User: The target is endonuclease YncB, of the thermonuclease family.

Target sequence: MKKLLLILILGFLTSNTSFADSLRVVDGDTIVLNGEKIRFSGIDTPELKQTCMQEDQEVGCGMSAKMLLVKKIGNNTPKCISEGKDVYKRTLAECFVNGESLSKFLVRSGYAFAYRKYSTKFVKDEEFARANKLGMWAMMFQYPWDFRKAS

Starting minibinder: MDDELTQEEDQLYIKMGEIAKEKGLSRKAMNVVQKFFFKVYKDKDKTTEEKLKGFEDYVEEVKKQ

Structure prediction before any mutation:
Amino acid sequence: MKKLLLILILGFLTSNTSFADSLRVVDGDTIVLNGEKIRFSGIDTPELKQTCMQEDQEVGCGMSAKMLLVKKIGNNTPKCISEGKDVYKRTLAECFVNGESLSKFLVRSGYAFAYRKYSTKFVKDEEFARANKLGMWAMMFQYPWDFRKAS
Amino acid sequence: MDDELTQEEDQLYIKMGEIAKEKGLSRKAMNVVQKFFFKVYKDKDKTTEEKLKGFEDYVEEVKKQ
């Protein structure tokens, strides 16, 4: 009797002691997690203000990439494996939600590109998205690195 | 980056996407959501609820076309 009452009370108290994480999604390949700026390694997403052409209509494919990431994360906290820092002091990382790589997910959805100059890790995932005409592969688009040069 | 969205603006966009889906706006929904979102997201004289109500009305008008 007394042990069951204590277990119920302790269960309620411990379930209410979790720390809240701080997460901000900047764009499709950049987040701020607990104050740390993280750049997803080995991929590139359209810039936030970048547009594409879908069935003769202009769409914000950069916004679409960001919001797909926001939706995929949901209320979860990404677990990131650091690979170093870039020249802007961002942590380069691969981040996971429920054991699934966010970078792999974005590339396979057709809203991120394998950044071959720096990694071949996601090339097969990009080939999948391209072969299936997923996301931006069904649009007219510039690669993010070409958009940045023109801007 | 000076064009970052706030978390509140992110959630406004997501909720507009949900409304569009619930009301059966399938093709071109991305363009419809984005056009309206960029029209209203910086409007400080409107609450999130007012922006969403305006979007609901807009979706109904688009469906008549």

Reply: All structures here are predicted, and each binding verdict is computed from their interfaces rather than measured.

User: What does D10M+I14W do to the binder?

Reply: The predicted effect is strongly negative. In the starting design, our reference, D10 on helix 1 forms a salt bridge with target K66, and both D10 and I14 touch target M67. The mutant cannot be placed reliably, and either mutation could be responsible.

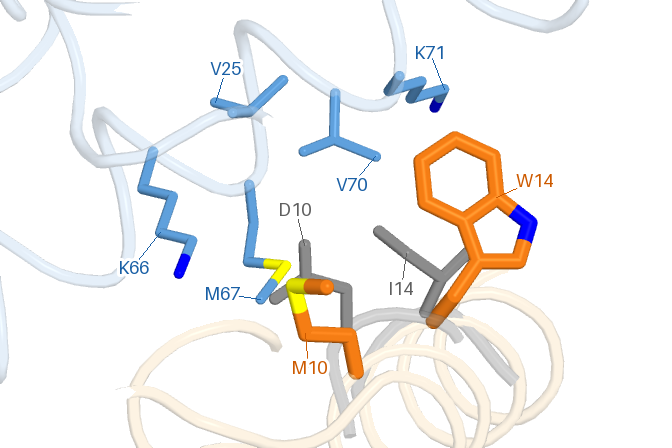
D10M+I14W near target K66, M67 and V70, with old side chains gray, new ones orange and target residues blue. These views use one predicted model apiece and draw its polar contacts as dashes; the text follows the consensus of the predictions, so the two can differ.

User: And Q7F?

Reply: It is predicted to bind more weakly. Q7, on helix 1, hydrogen-bonds to the backbone of target L23. A phenylalanine side chain cannot do that, which may be why the pose becomes uncertain.

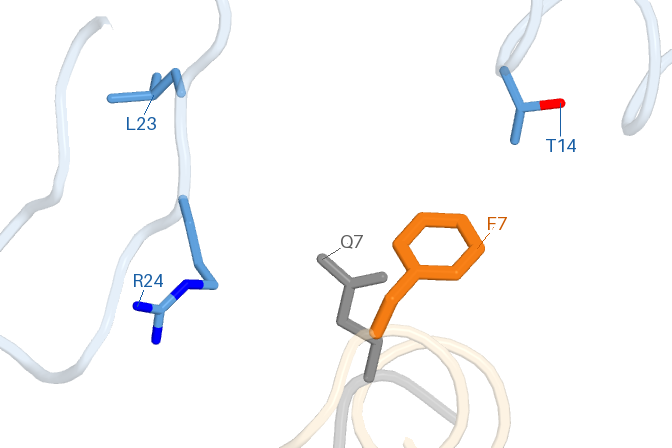
Q7F with target T14, L23 and R24.

User: What about D10N?

Reply: It comes out far behind in the prediction, with no dependable pose. Asparagine keeps aspartate's size but drops its charge, suggesting that this particular design relies on attraction to target K66.

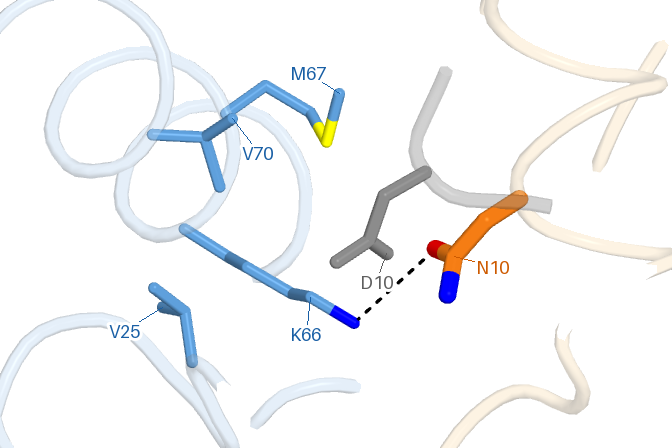
D10N beside target K66, M67 and V70.

User: How does M30I fare?

Reply: It greatly outperforms in silico and becomes the reference. On helix 2, M30 rests against target V59 and S64, while I30 keeps only V59; binder E4 also loses target V26. A stiffer, branched side chain may suit this spot, but the contacts alone do not explain the gain.

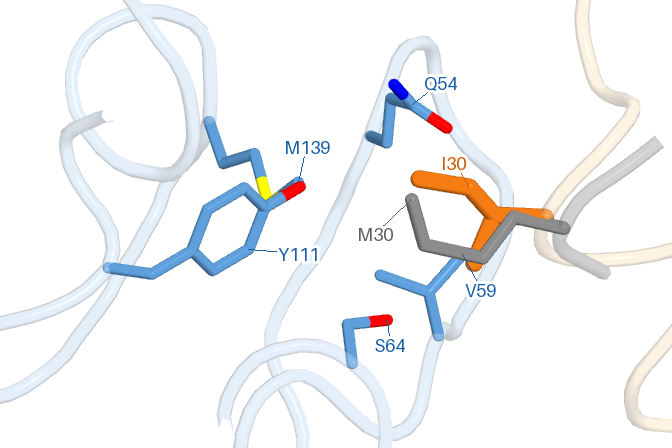
M30I among target V59, S64, Y111 and M139.

User: With I30 in place, what does D10M+Y13F do?

Reply: It is far inferior by the score. It removes the charge paired with target K66 and the hydroxyl of Y13, a helix 1 residue lying against target M63 and M67. No reliable pose emerges, and the two effects cannot be separated.

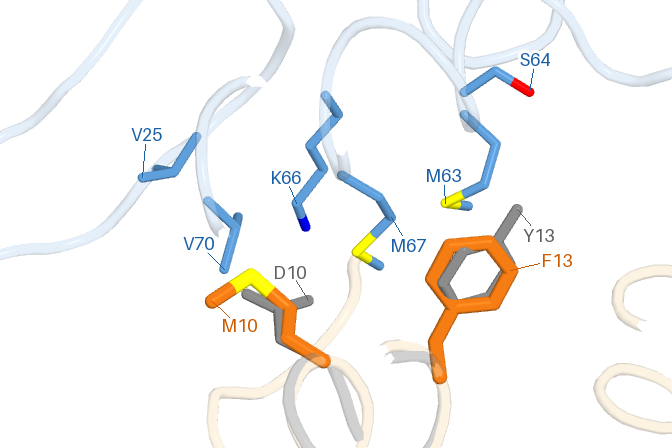
D10M+Y13F laid onto the reference pose, near target M63, K66 and M67.

User: And D2T+Q34Y?

Reply: Predicted binding is much weaker. Loop residue D2 only grazes target K49, and T2 has no stable partner. On helix 2, Q34 hydrogen-bonds to target S64 and the G60 backbone; Y34 instead bonds to the target's K49 backbone and touches T51, G60 and M63.

The binder shifts: its E4 gains target V26 and K37, while its Q7, D10 and N31 lose target L23, M67 and Q57, respectively. The bulky tyrosine is a plausible cause, though it is not isolated.

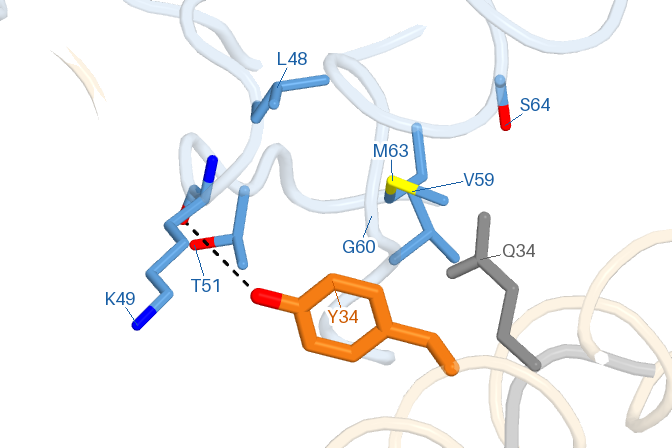
Q34Y with target K49, T51, G60, M63 and S64.

User: What does D10N do now that I30 is present?

Reply: Again the predicted effect is strongly negative. The pose is uncertain, so I30 apparently does not compensate for losing the salt bridge to target K66.

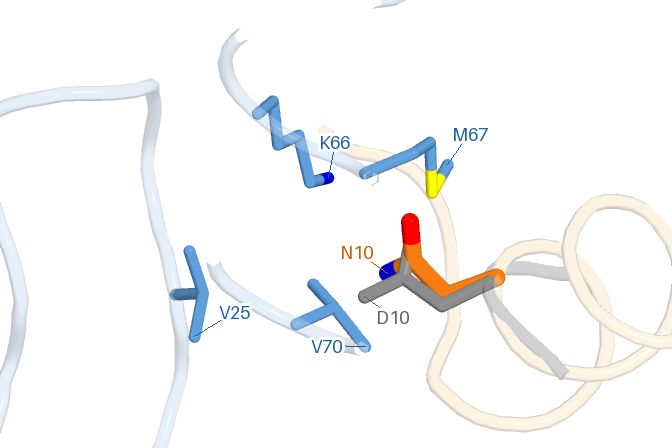
D10N laid onto the reference pose, beside target K66 and M67.

User: How about K35R?

Reply: It underperforms badly in silico. Lysine and arginine are both positive, and both merely brush target Q57 from helix 2, so the contacts leave this drop unexplained.

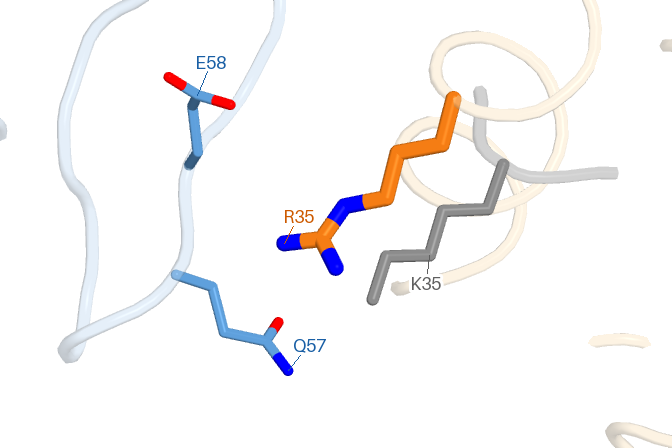
K35R near target Q57 and E58.

User: And K35N?

Reply: This also falls far behind in the prediction. N35 holds no lasting contact, and binder N31 stops leaning on target Q57. Lysine may help indirectly, since both replacements fare poorly.

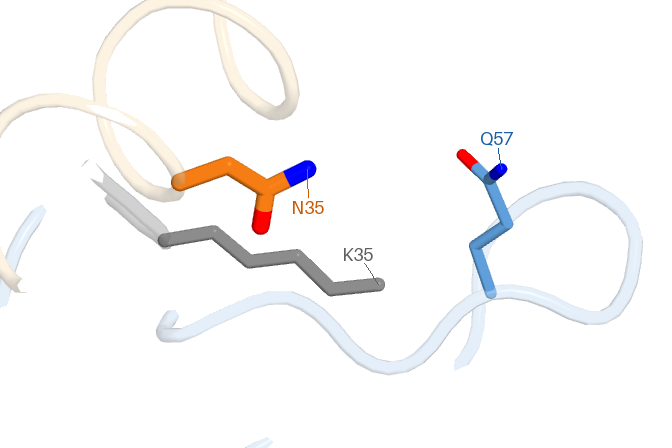
K35N near target Q57.

User: What happens with R27Y?

Reply: It is inferior by the score. R27, on helix 2, forms a salt bridge with target E55, which the uncharged tyrosine hardly reaches. That loss may matter in this design.

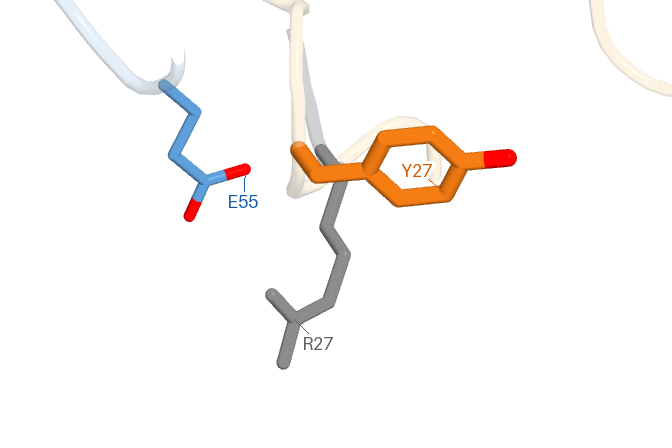
R27Y beside target E55.

User: And M1E+R27N?

Reply: The pair is predicted to bind much more weakly. The binder's terminal M1 touches target K49 and makes a backbone hydrogen bond with it, while R27 pairs with target E55. Neither replacement keeps a steady contact. Binder I30 and N31 also lose their packing on target V59 and Q57, suggesting that helix 2 loosens.

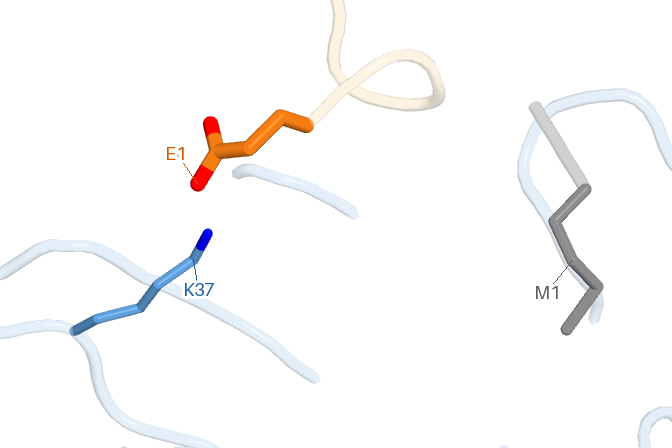
M1E near target K37, with the old binder laid onto the new pose.

User: What about L5N+I14Y?

Reply: It comes out far behind in the prediction and has no trustworthy pose. In the reference, loop residue L5 covers target M63, and I14 meets target M67, V70 and K71. Polarity at 5 or bulk at 14 could disturb this largely nonpolar packing.

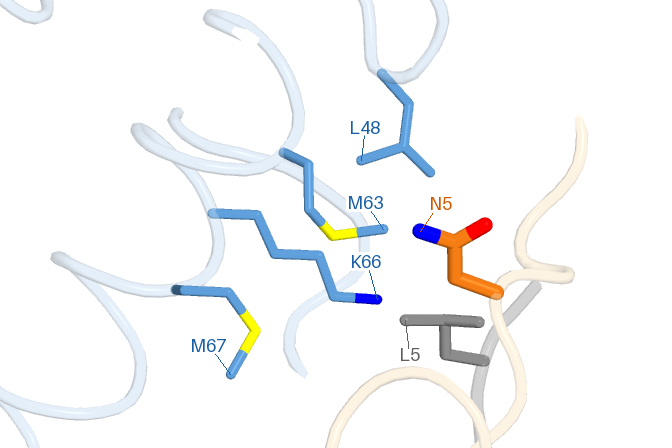
L5N with target L48, M63, K66 and M67.

User: How does I14L do?

Reply: It is predicted to bind more tightly and becomes the reference. Leucine touches the same target residues, M67, V70 and K71. Its different branching may fit them better, or its greater helix preference may steady helix 1.

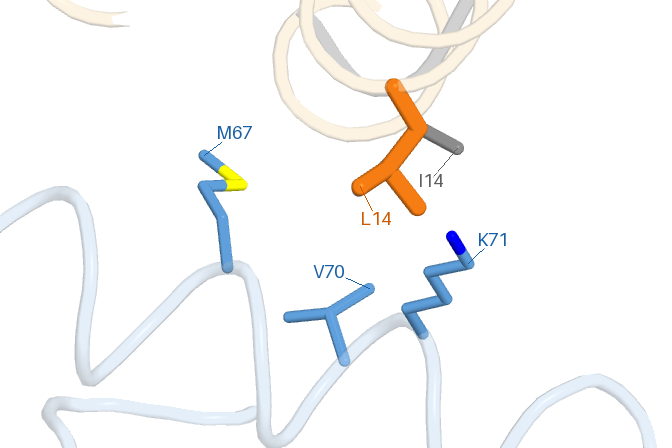
I14L against target M67, V70 and K71.

User: From there, L14D+N31K?

Reply: The predicted effect is strongly negative. Position 14 loses target M67, V70 and K71, and position 31, on helix 2, loses target Q57 and a hydrogen bond to the target's E58 backbone. The binder adopts a different pose. Either new charge could be a poor match for its site.

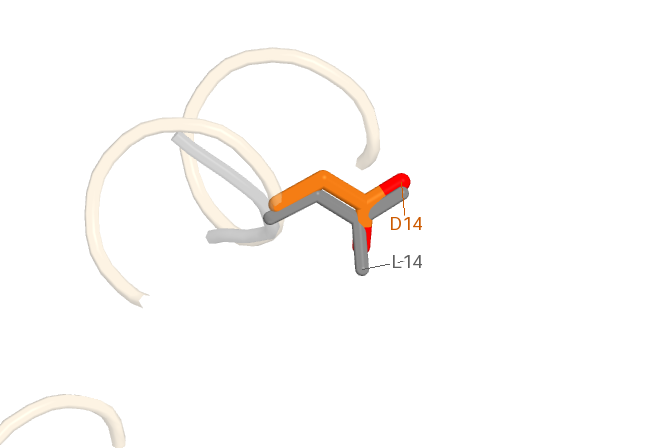
L14D, with the old binder laid onto the new pose and no target residue close enough to draw.

User: And D10N+G17E?

Reply: This mutant outperforms the reference in silico and replaces it. N10 gives up the salt bridge to target K66 but lies against target M67 and V70. Position 17, also on helix 1, has no stable target contact before or after. Binder E4 gains packing on target R24, while binder Q7 and L14 lose target L23 and V70, respectively.

The salt bridge is therefore dispensable here. Replacing glycine may stabilize the helix, but L14 is also new since the earlier D10N mutants, so G17E cannot take sole credit.

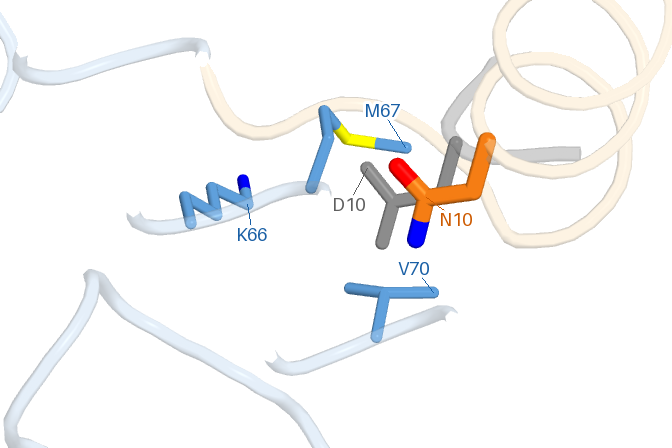
D10N with target K66, M67 and V70.

User: What does L14Q+I30N do?

Reply: It is far inferior by the score, with no convincing pose. Binder L14 sits against target M67 and K71, and I30 against target V59. Polar amides probably serve these spots poorly, though their separate costs are unknown.

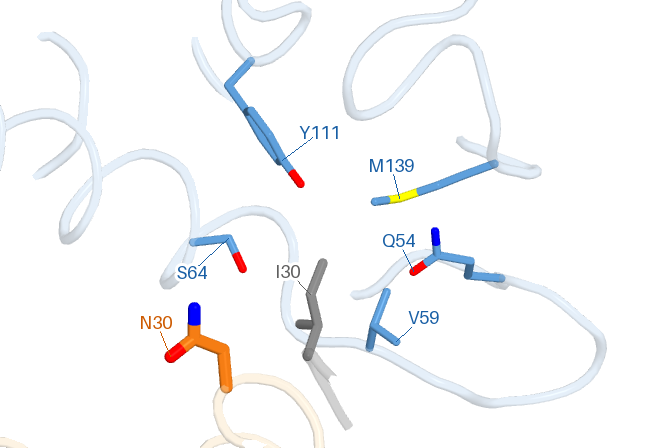
I30N among target V59, S64, Y111 and M139.

User: How about R27L?

Reply: The prediction is essentially unchanged, so the reference stays. In this design R27 only skims target Q54 and E55, and leucine still skims Q54. There is apparently no longer a salt bridge to lose.

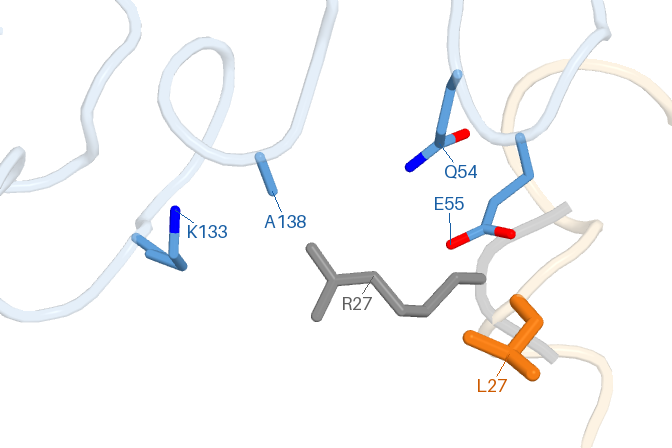
R27L near target Q54 and E55.

User: And E4D?

Reply: It comes out about level in silico, and E4 is kept. Both acidic residues reach from the binder's loop to pack and form a salt bridge with target R24, so the shorter chain seems sufficient.

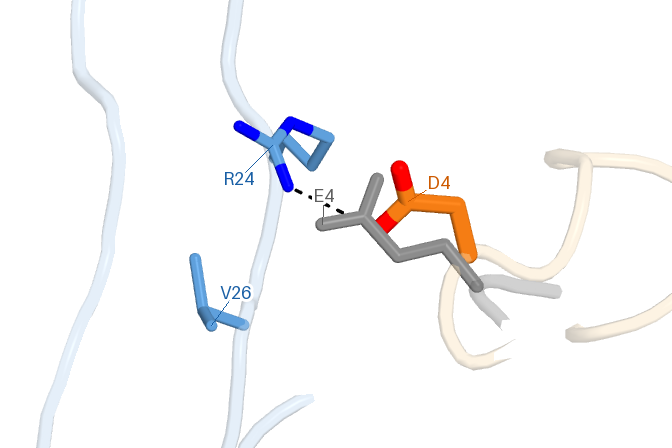
E4D beside target R24 and V26.

User: What about L14W?

Reply: It is predicted to bind far more weakly and cannot be placed with confidence. Tryptophan is probably too large for the spot leucine occupies against target M67 and K71.

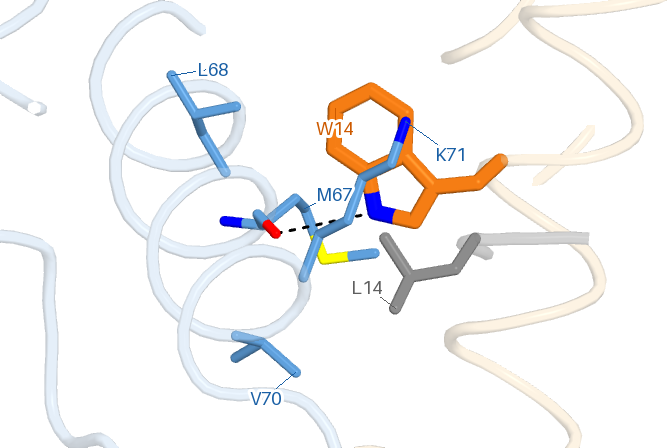
L14W with target M67, L68, V70 and K71.

User: Which design is best overall, and what does this target want?

Reply: The best carries D10N+I14L+G17E+M30I. It comes out far ahead of the start in the prediction, with a confidently modelled interface.

Final sequence: MDDELTQEENQLYLKMEEIAKEKGLSRKAINVVQKFFFKVYKDKDKTTEEKLKGFEDYVEEVKKQ

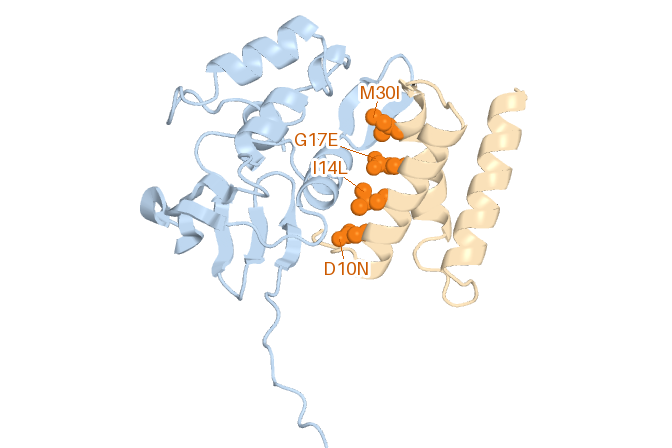
The final complex, with the target pale blue, the binder pale orange and side chains that differ from the start as orange spheres.

The predictions favor nonpolar cover for two target methionines: binder L5, Y13 and F38 on M63, and binder Y13 and L14, alongside N10, on M67. Medium-sized aliphatic side chains do best at binder positions 14 and 30, with leucine at 14 and isoleucine at 30, facing target V59.

Polar contacts flank this patch. Binder N31 and Q34 offer amides to the target's E58 and G60 backbone, Q34 also bonds to target S64, and either acidic residue at binder position 4 pairs with target R24. Position 10 favors aspartate in the earlier designs, with asparagine succeeding only alongside L14 and E17.

The predictions disfavor tryptophan at 14, phenylalanine at 7, tyrosine at 27, and arginine or asparagine at 35. Polar replacements at 5, 14 and 30, lysine at 31 and tyrosine at 34 also look unfavorable, although that evidence comes only from paired mutations.